# Tuning an antibody against a 4Fe-4S Wbl-type protein

The starting design was an antibody Fv set against a 4Fe-4S Wbl-type domain-containing protein from Aquamicrobium defluvii, with both of its chains meeting a short loop and the helices on either side.

Target sequence: MFPVRRWPLTDLVWRQFETFDLVMELARVDMACAARMDGGKAMAEARRTCLHCQVRERCRSLLARGAHPGEVMAICPNAHFFAQCARMKDHGSAAPDGPR

Starting design: VH: EVKLHQSGAELVNPGASVKISCKAPGYDITEFRTEWVKQRPGHGLEWIGEIYPGFGTINYNEKFKDKATFTADTSSNTAYMQLSSLTSDDSAVYYCAKDDLVYWGQGTTVTVSS VL: DIELTQSPSSMYASLGERVTITCKASQDILGFLNWFQQKPGKSPKTLIYHADNLDDGVPSRFSGSGSGQDYSLIISSLEFEDMGIYYCLQYFNAPFTFGGGTKLELK

The predicted pose of the binder on its target:
Amino acid sequence: MFPVRRWPLTDLVWRQFETFDLVMELARVDMACAARMDGGKAMAEARRTCLHCQVRERCRSLLARGAHPGEVMAICPNAHFFAQCARMKDHGSAAPDGPR
Amino acid sequence: EVKLHQSGAELVNPGASVKISCKAPGYDITEFRTEWVKQRPGHGLEWIGEIYPGFGTINYNEKFKDKATFTADTSSNTAYMQLSSLTSDDSAVYYCAKDDLVYWGQGTTVTVSS
Amino acid sequence: DIELTQSPSSMYASLGERVTITCKASQDILGFLNWFQQKPGKSPKTLIYHADNLDDGVPSRFSGSGSGQDYSLIISSLEFEDMGIYYCLQYFNAPFTFGGGTKLELK
């Protein structure tokens, strides 16, 4: 079984930060792209949106049952932000650079 | 190296059932989805569905929900697919796969006699 | 369901030629696409996972690219052992779906 360890009263905030990171990983978001977008403001706004998310328990439930990316993206208020920085969004820049 | 081993070829009568095994030695099947895929000559590949034993979830392609049944035996590290009420349309090669269809079994040929 | 339209359905190419095979998804799949090769009578062999990651043991002449709805498999210099059928598949959302395949034959 794959439970996340539970922590004291700070658990809800920490869970939402961890949840955001899990969704980014699930959607294969390029962290460098996301961190640089709009000078870092897009990432800060996206994290704030996730902290106030009205579907955070549904999102965590999907992640906990091994849901597919499309199921999570369908309810996530940050789906558009994640899609803009999905690994392949900067297609022209990603051509012959070394690391893939 | 092949880490998924499927049961051998089956020749079966119409209306019968068959159960295909998929063993994953060296892996804990509760930590991964096992995917099932059908390939018929000239018809390409079709995803039948998946079982994720660690989460207790099973997802069937709607096309196969009345045809296929997935089970898993964690003590033997084996996933199973049962196909029921066999017809000639069920004659195909069936694959199991894991890690988002990156690793594939060797395939199991099912032939339904006419 | 997410449809994958693979092109071309078949092609002839010469040894050493650069080969490009394309796969178009009916919606954005965020790079959740694999490429695999299948030779007659053999099981699928993954070449590229998640759009552009070369699987272990696959020759570096294979590469993947693309984003959103449009993906490509590239063989930089065709070799004799590259003959076979190539497929794309998406694992973004169930049901997982496959391209129709591209049969690659030596000219």

Everything said here about structures and binding comes from computed predictions, not measurements. Numbering is sequential along each chain. Antibody residues are labelled heavy or light, and unlabelled residues are the target's.

Heavy Arg33, heavy Glu50 and light Phe96 gathered around the target's His68, while heavy CDR-H2 lay along Ala64 to Gly66. Light CDR-L3 covered Pro69, Gly70 and Met73, and light CDR-L1 reached Ala27, Arg28 and Ala83.

## Round 1: light Asn53Glu and Asn93Arg

Light Asn53, in CDR-L2, only grazed Arg87, and light Asn93, in CDR-L3, rested on Gly70. With both mutated, predicted affinity was higher than at the start, and the pair was kept.

The pose shifted, and light Glu53 formed a salt bridge with Arg28, while light Arg93 stayed on Gly70. The new charge pairing may have helped, but the mutations were not tested separately here.

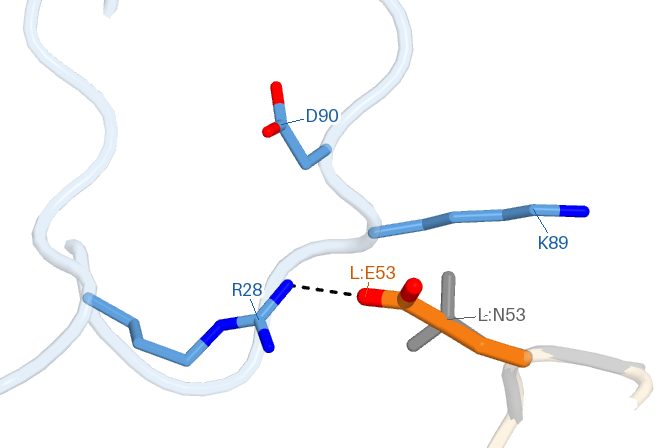
Light Asn53Glu near Arg28, Lys89 and Asp90, with the old binder overlaid on the new pose, the old side chain gray, the new one orange and target residues blue. Here and below, any dashes link polar atoms that lie close in one sampled model; some don't hold up in repeat predictions, and the text doesn't count them.

## Round 2: light Leu30Met

Light Leu30, in CDR-L1, lay against Met73, Ala83 and Ala86. According to the model, methionine there increased binding, and it was carried forward.

Light Met30 kept those contacts and added Phe82, while light His50 gained a hydrogen bond to Arg28. The longer, flexible side chain probably fitted further into this hydrophobic patch.

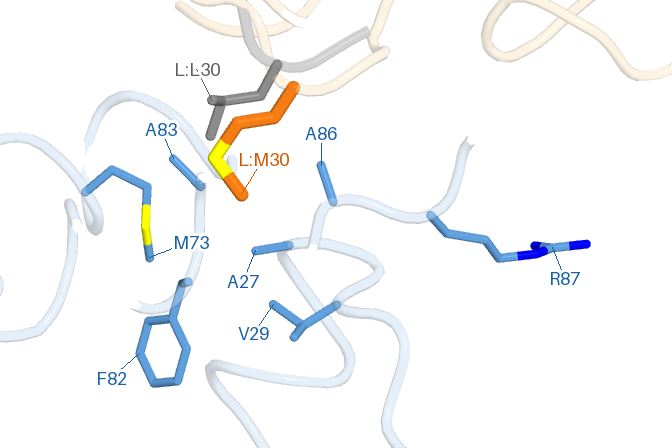
Light Leu30Met among Met73, Phe82, Ala83 and Ala86.

## Round 3: heavy Phe55Lys, light Asp55Lys and Ala94Val

Heavy Phe55, in CDR-H2, covered Ala64, Arg65 and Gly66. Light Asp55 had no lasting target contact, and light Ala94 brushed Glu71. The computed outcome of changing all three was an improvement, making this the best design so far.

In a shifted pose, heavy Lys55 lay against Arg65 alone, light Lys55 stayed clear of the target, and light Val94 made a backbone hydrogen bond to Glu71. No one mutation could claim the gain.

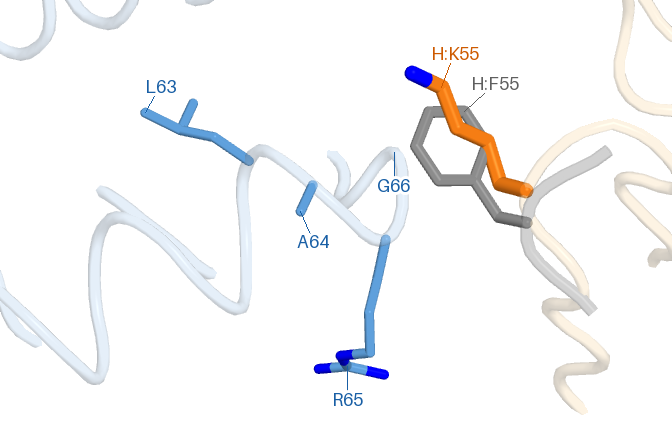
Heavy Phe55Lys beside Ala64, Arg65 and Gly66.

## Round 4: light Tyr49Arg

The framework residue light Tyr49 leaned on Arg100, the target's C-terminal residue. Computationally, the arginine variant bound comparably to the best design so far, and it was not kept.

Light Arg49 found no stable partner, suggesting that the tyrosine's contact contributed little.

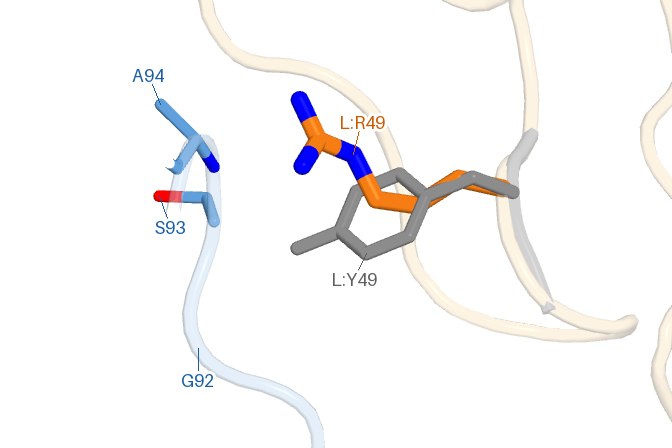
Light Tyr49Arg near Gly92, Ser93 and Ala94, with the old binder overlaid on the new pose.

## Round 5: light Phe32Tyr

Light Phe32, in CDR-L1, sat against Ala27, Arg28 and Pro69. With tyrosine there, predicted affinity was lower, so phenylalanine stayed.

Light Tyr32 preserved those contacts and added a hydrogen bond to the Leu26 backbone. The contacts do not explain the loss, though burying a hydroxyl can cost more than its bond repays.

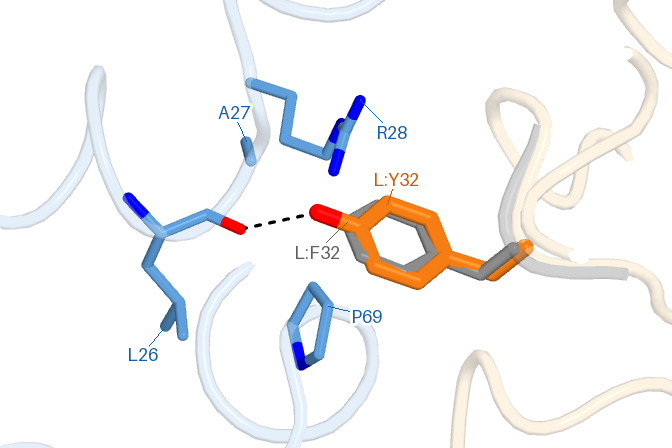
Light Phe32Tyr beside Leu26, Ala27, Arg28 and Pro69.

## Round 6: heavy Arg33Phe and light Asp28Ala

Heavy Arg33, in CDR-H1, hydrogen-bonded to the Gly66 backbone and to His68, which it also lay against. Light Asp28 skimmed Ala83. In the model, mutating both sharply decreased binding, and the pair was dropped.

The variant could not be placed reliably on the target. Phenylalanine cannot supply arginine's hydrogen bonds, making the heavy mutation the likelier cause, though it was not isolated.

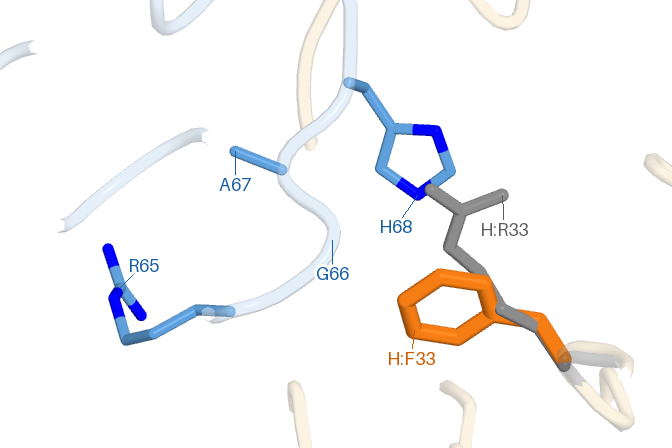
Heavy Arg33Phe near Gly66 and His68, overlaid on the earlier design's pose.

## Round 7: heavy Glu31Asp and Tyr52Asp, light Val94Pro

Heavy Glu31 had no persistent contact, heavy Tyr52 rested on Gly66, and light Val94 bonded to Glu71 through its backbone. The predicted result of these mutations was essentially no change, and none was kept.

Neither aspartate engaged the target, and light Pro94 nestled against His68 and Glu71. Heavy Lys55 reached Gly66, and heavy Phe32 and heavy Lys98 met Arg100. Meanwhile, heavy Thr57 lost its bond to the Arg65 backbone and light Ser67 left Met88. Gains and losses may have cancelled.

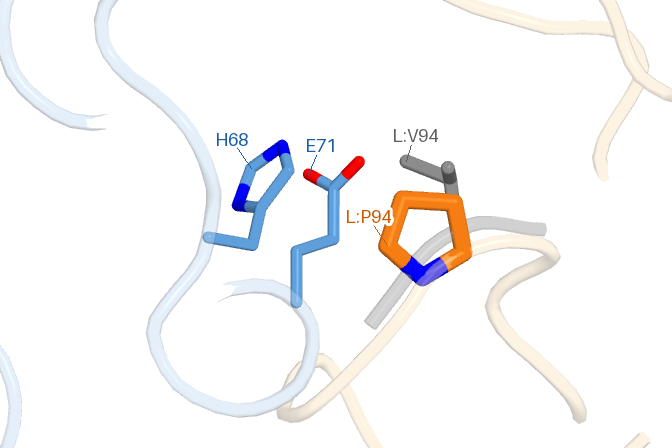
Light Val94Pro beside His68 and Glu71.

## Round 8: light Tyr49Phe and Asp56Leu

Light Tyr49 lay on Arg100, which light Asp56 only just reached. Computationally, the double mutant bound about as well as the best design so far, which stayed in place.

Light Phe49 merely grazed Arg100, and light Leu56 settled on Pro99. Rearranging contacts with the target's tail again seemed to matter little.

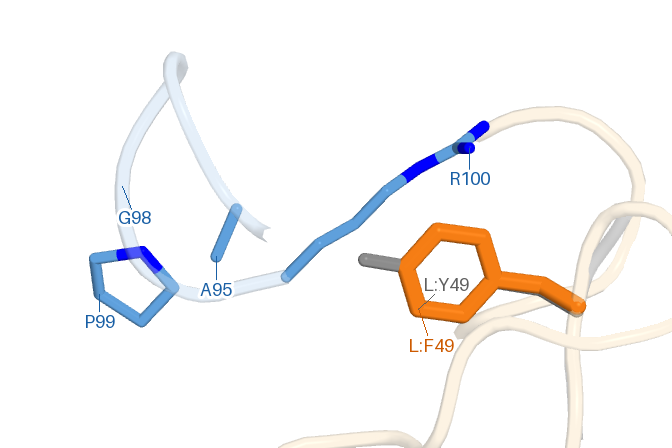
Light Tyr49Phe near Pro99 and Arg100.

## Round 9: light Phe92Tyr

Light Phe92, in CDR-L3, covered Pro69, Gly70 and Met73 and shared a backbone-to-backbone hydrogen bond with Gly70. The tyrosine variant's predicted affinity was about the same, so it was not adopted.

Light Tyr92 reproduced all of these interactions, although light Ser67 lost Met88. This site apparently had room for a hydroxyl but no use for it.

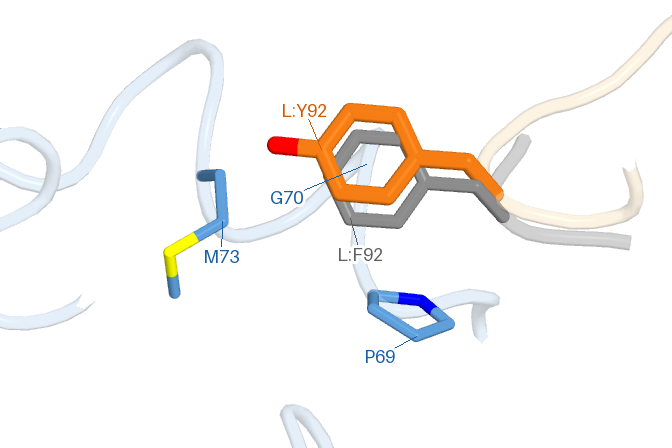
Light Phe92Tyr against Pro69, Gly70 and Met73.

## Round 10: heavy Val102Trp and light Glu53Ser

Heavy Val102, in CDR-H3, touched Arg100, while light Glu53 no longer held a steady contact. According to the model, replacing both left binding largely unaffected, and neither mutation was kept.

Heavy Trp102 still met Arg100, and light Ser53 brushed Lys89. The larger ring found no new partner, and the glutamate appeared dispensable in this setting.

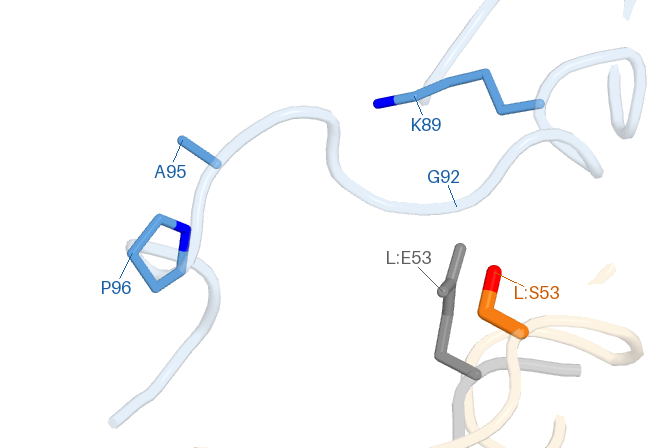
Light Glu53Ser near Lys89, Gly92, Ala95 and Pro96.

## Round 11: heavy Glu50His and Thr57Trp, light Phe32Leu

In CDR-H2, heavy Glu50 touched and hydrogen-bonded to His68, and heavy Thr57 bonded to the Arg65 backbone. Light Phe32 bridged Ala27, Arg28 and Pro69. Changing all three brought a steep decline in computed binding, and the variant was discarded.

No dependable pose emerged. Losing the carboxylate, adding tryptophan's bulk or removing the light-chain ring could each have contributed.

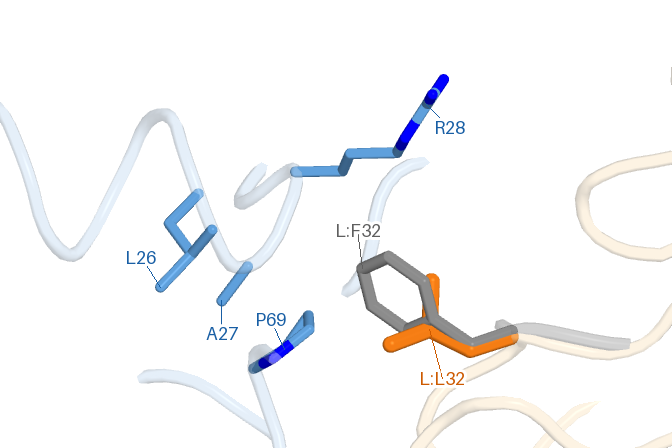
Light Phe32Leu near Ala27, Arg28 and Pro69, overlaid on the earlier design's pose.

## Round 12: light Arg93Asn

This mutation restored the starting residue where light Arg93 rested on Gly70. Computationally, it bound on a par with the best design so far, and arginine remained.

Light Asn93 also rested on Gly70, while light Val94 lost its backbone bond to Glu71. Neither that bond nor the arginine's charge seemed essential.

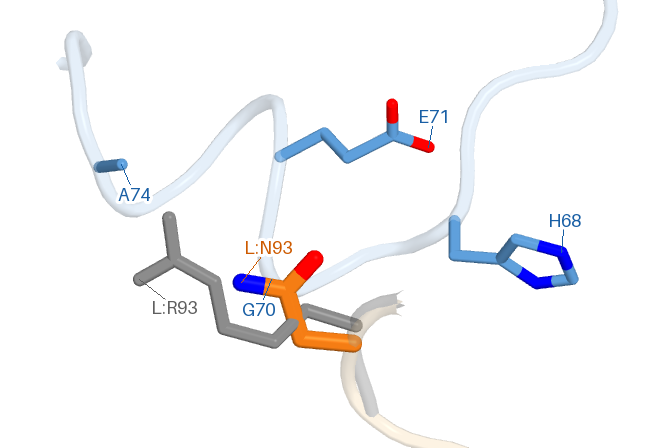
Light Arg93Asn near His68, Gly70, Glu71 and Ala74.

## Round 13: heavy Arg33Leu, light Glu53Gly and Tyr91Phe

Heavy Arg33 held Gly66 and His68, light Glu53 had no regular partner, and light Tyr91 glanced off His68 and Pro69. The triple mutant's predicted affinity was far lower, and it was set aside.

Its position on the target was uncertain. As in round 6, a nonpolar residue had replaced the hydrogen-bonding arginine, a suggestive pattern that the accompanying mutations leave unproven.

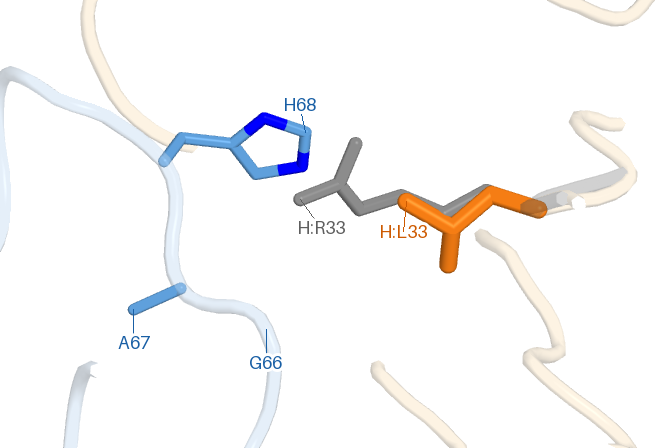
Heavy Arg33Leu near Gly66, Ala67 and His68, overlaid on the earlier design's pose.

## Round 14: light Met30Glu

Light Met30 lay among Met73, Phe82, Ala83 and Ala86. In the model, glutamate there decreased binding, so methionine was retained.

Light Glu30 kept only the two alanines. A carboxylate probably suited this greasy patch poorly, consistent with methionine's earlier advantage over leucine coming from fuller hydrophobic contact.

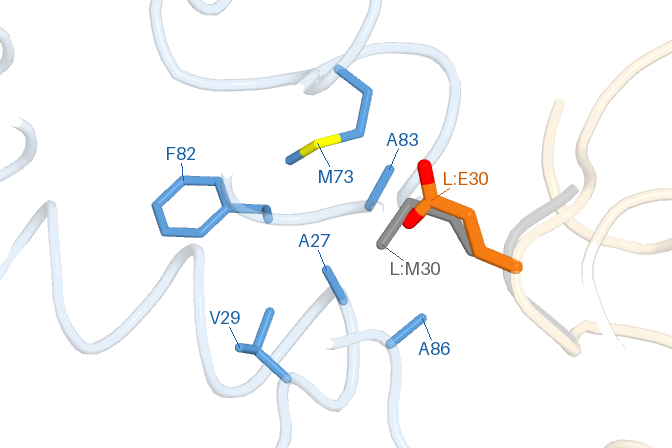
Light Met30Glu near Met73, Phe82, Ala83 and Ala86.

## Round 15: light Phe32Gly

This mutation removed the ring that light Phe32 placed against Ala27, Arg28 and Pro69. The predicted outcome was a large decline, and it was not kept.

Light Gly32 made no lasting contact and the pose moved, costing light Asp52 its bond to the Lys89 backbone and light Ser67 its contact with Met88. The ring probably helped seat the whole light chain.

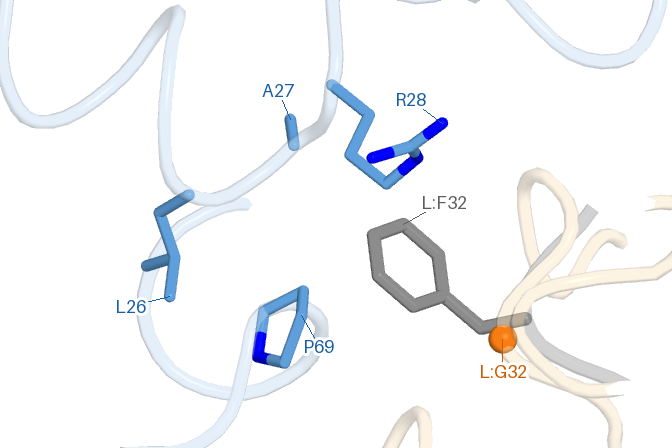
Light Phe32Gly near Leu26, Ala27, Arg28 and Pro69.

## Round 16: heavy Lys55Asn

Heavy Lys55 lay along Arg65. Computationally, the asparagine variant bound much less favorably than the best design so far, and lysine stayed.

Heavy Asn55 hydrogen-bonded to the Ala64 backbone, but the pose shifted. Heavy Tyr52 left Gly66, light Asp52 lost its bond to Lys89, and light Ser67 left Met88. Both lysine and the original phenylalanine could offer Arg65 a sizeable nonpolar surface, which short, polar asparagine probably could not.

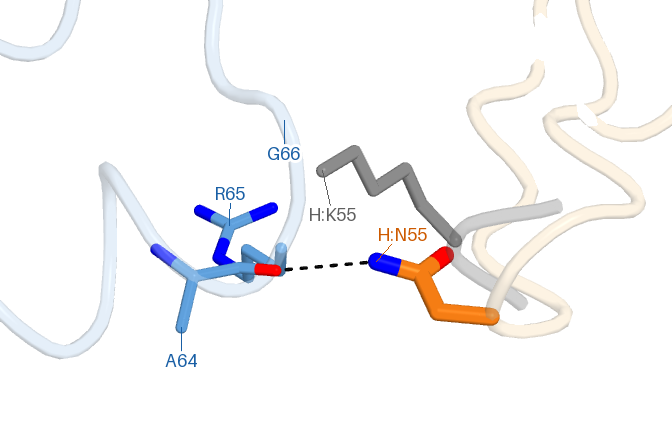
Heavy Lys55Asn beside Ala64, Arg65 and Gly66.

## Round 17: heavy Glu50Thr

Heavy Glu50 pressed against His68 and hydrogen-bonded to it. With threonine in its place, predicted affinity was lower, so glutamate was retained.

Heavy Thr50 scarcely reached the histidine. It was presumably too short to maintain the bond.

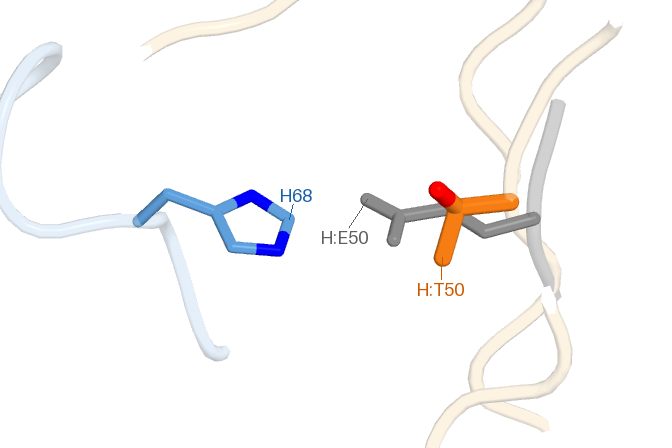
Heavy Glu50Thr beside His68.

## Round 18: light Phe32Ser, Glu53Asp and Phe96Asn

Light Phe32 sat on Ala27, Arg28 and Pro69, light Glu53 lacked a stable contact, and light Phe96, in CDR-L3, rested on His68. According to the model, these mutations greatly decreased binding, and they were dropped.

No trustworthy pose was found. Swapping two interface rings for small polar groups probably removed too much packing, though the blame could not be divided.

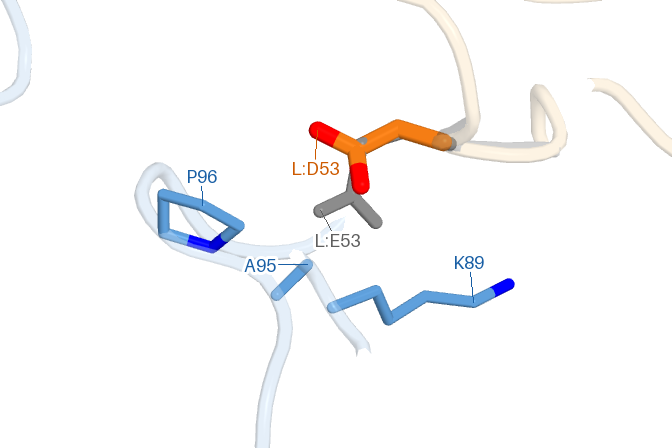
Light Glu53Asp near Lys89, Ala95 and Pro96, overlaid on the earlier design's pose.

## The resulting design

The best design overall came from round 3, carrying heavy Phe55Lys and light Leu30Met, Asn53Glu, Asp55Lys, Asn93Arg and Ala94Val. It was predicted to bind far better than the start, with a confidently modelled interface.

Final design: VH: EVKLHQSGAELVNPGASVKISCKAPGYDITEFRTEWVKQRPGHGLEWIGEIYPGKGTINYNEKFKDKATFTADTSSNTAYMQLSSLTSDDSAVYYCAKDDLVYWGQGTTVTVSS VL: DIELTQSPSSMYASLGERVTITCKASQDIMGFLNWFQQKPGKSPKTLIYHADELKDGVPSRFSGSGSGQDYSLIISSLEFEDMGIYYCLQYFRVPFTFGGGTKLELK

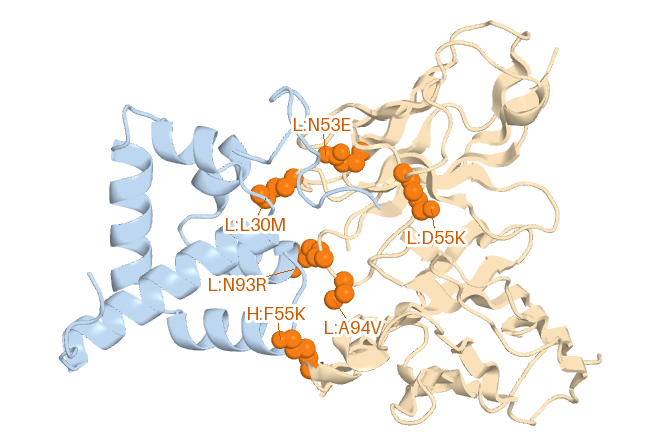
The whole final complex, with the target pale blue, the binder pale orange and side chains that differ from the start as orange spheres.

## What this target wants

Around the target's Gly66 and His68, the predictions favor long polar side chains that can reach and hydrogen-bond: glutamate at heavy 50 and, on less direct evidence, arginine at heavy 33. The ring of light Phe96 completed that site, though it was never changed alone. Beside Arg65, they favor a side chain with length and packing surface at heavy 55, such as lysine.

On the light chain, they favor phenylalanine at 32 against Ala27, Arg28 and Pro69, methionine at 30 against Met73 and Phe82, and either phenylalanine or tyrosine at 92 over Pro69 and Gly70. Light 49, 53 and 93 and contacts with the target's tail looked more forgiving.

The predictions argue against an acid at light 30, shrinking or hydroxylating light Phe32, and shortening heavy Glu50 or heavy Lys55. They also caution against counting on a new hydrogen bond: light Tyr32 and heavy Asn55 each gained one, and both were predicted to bind worse.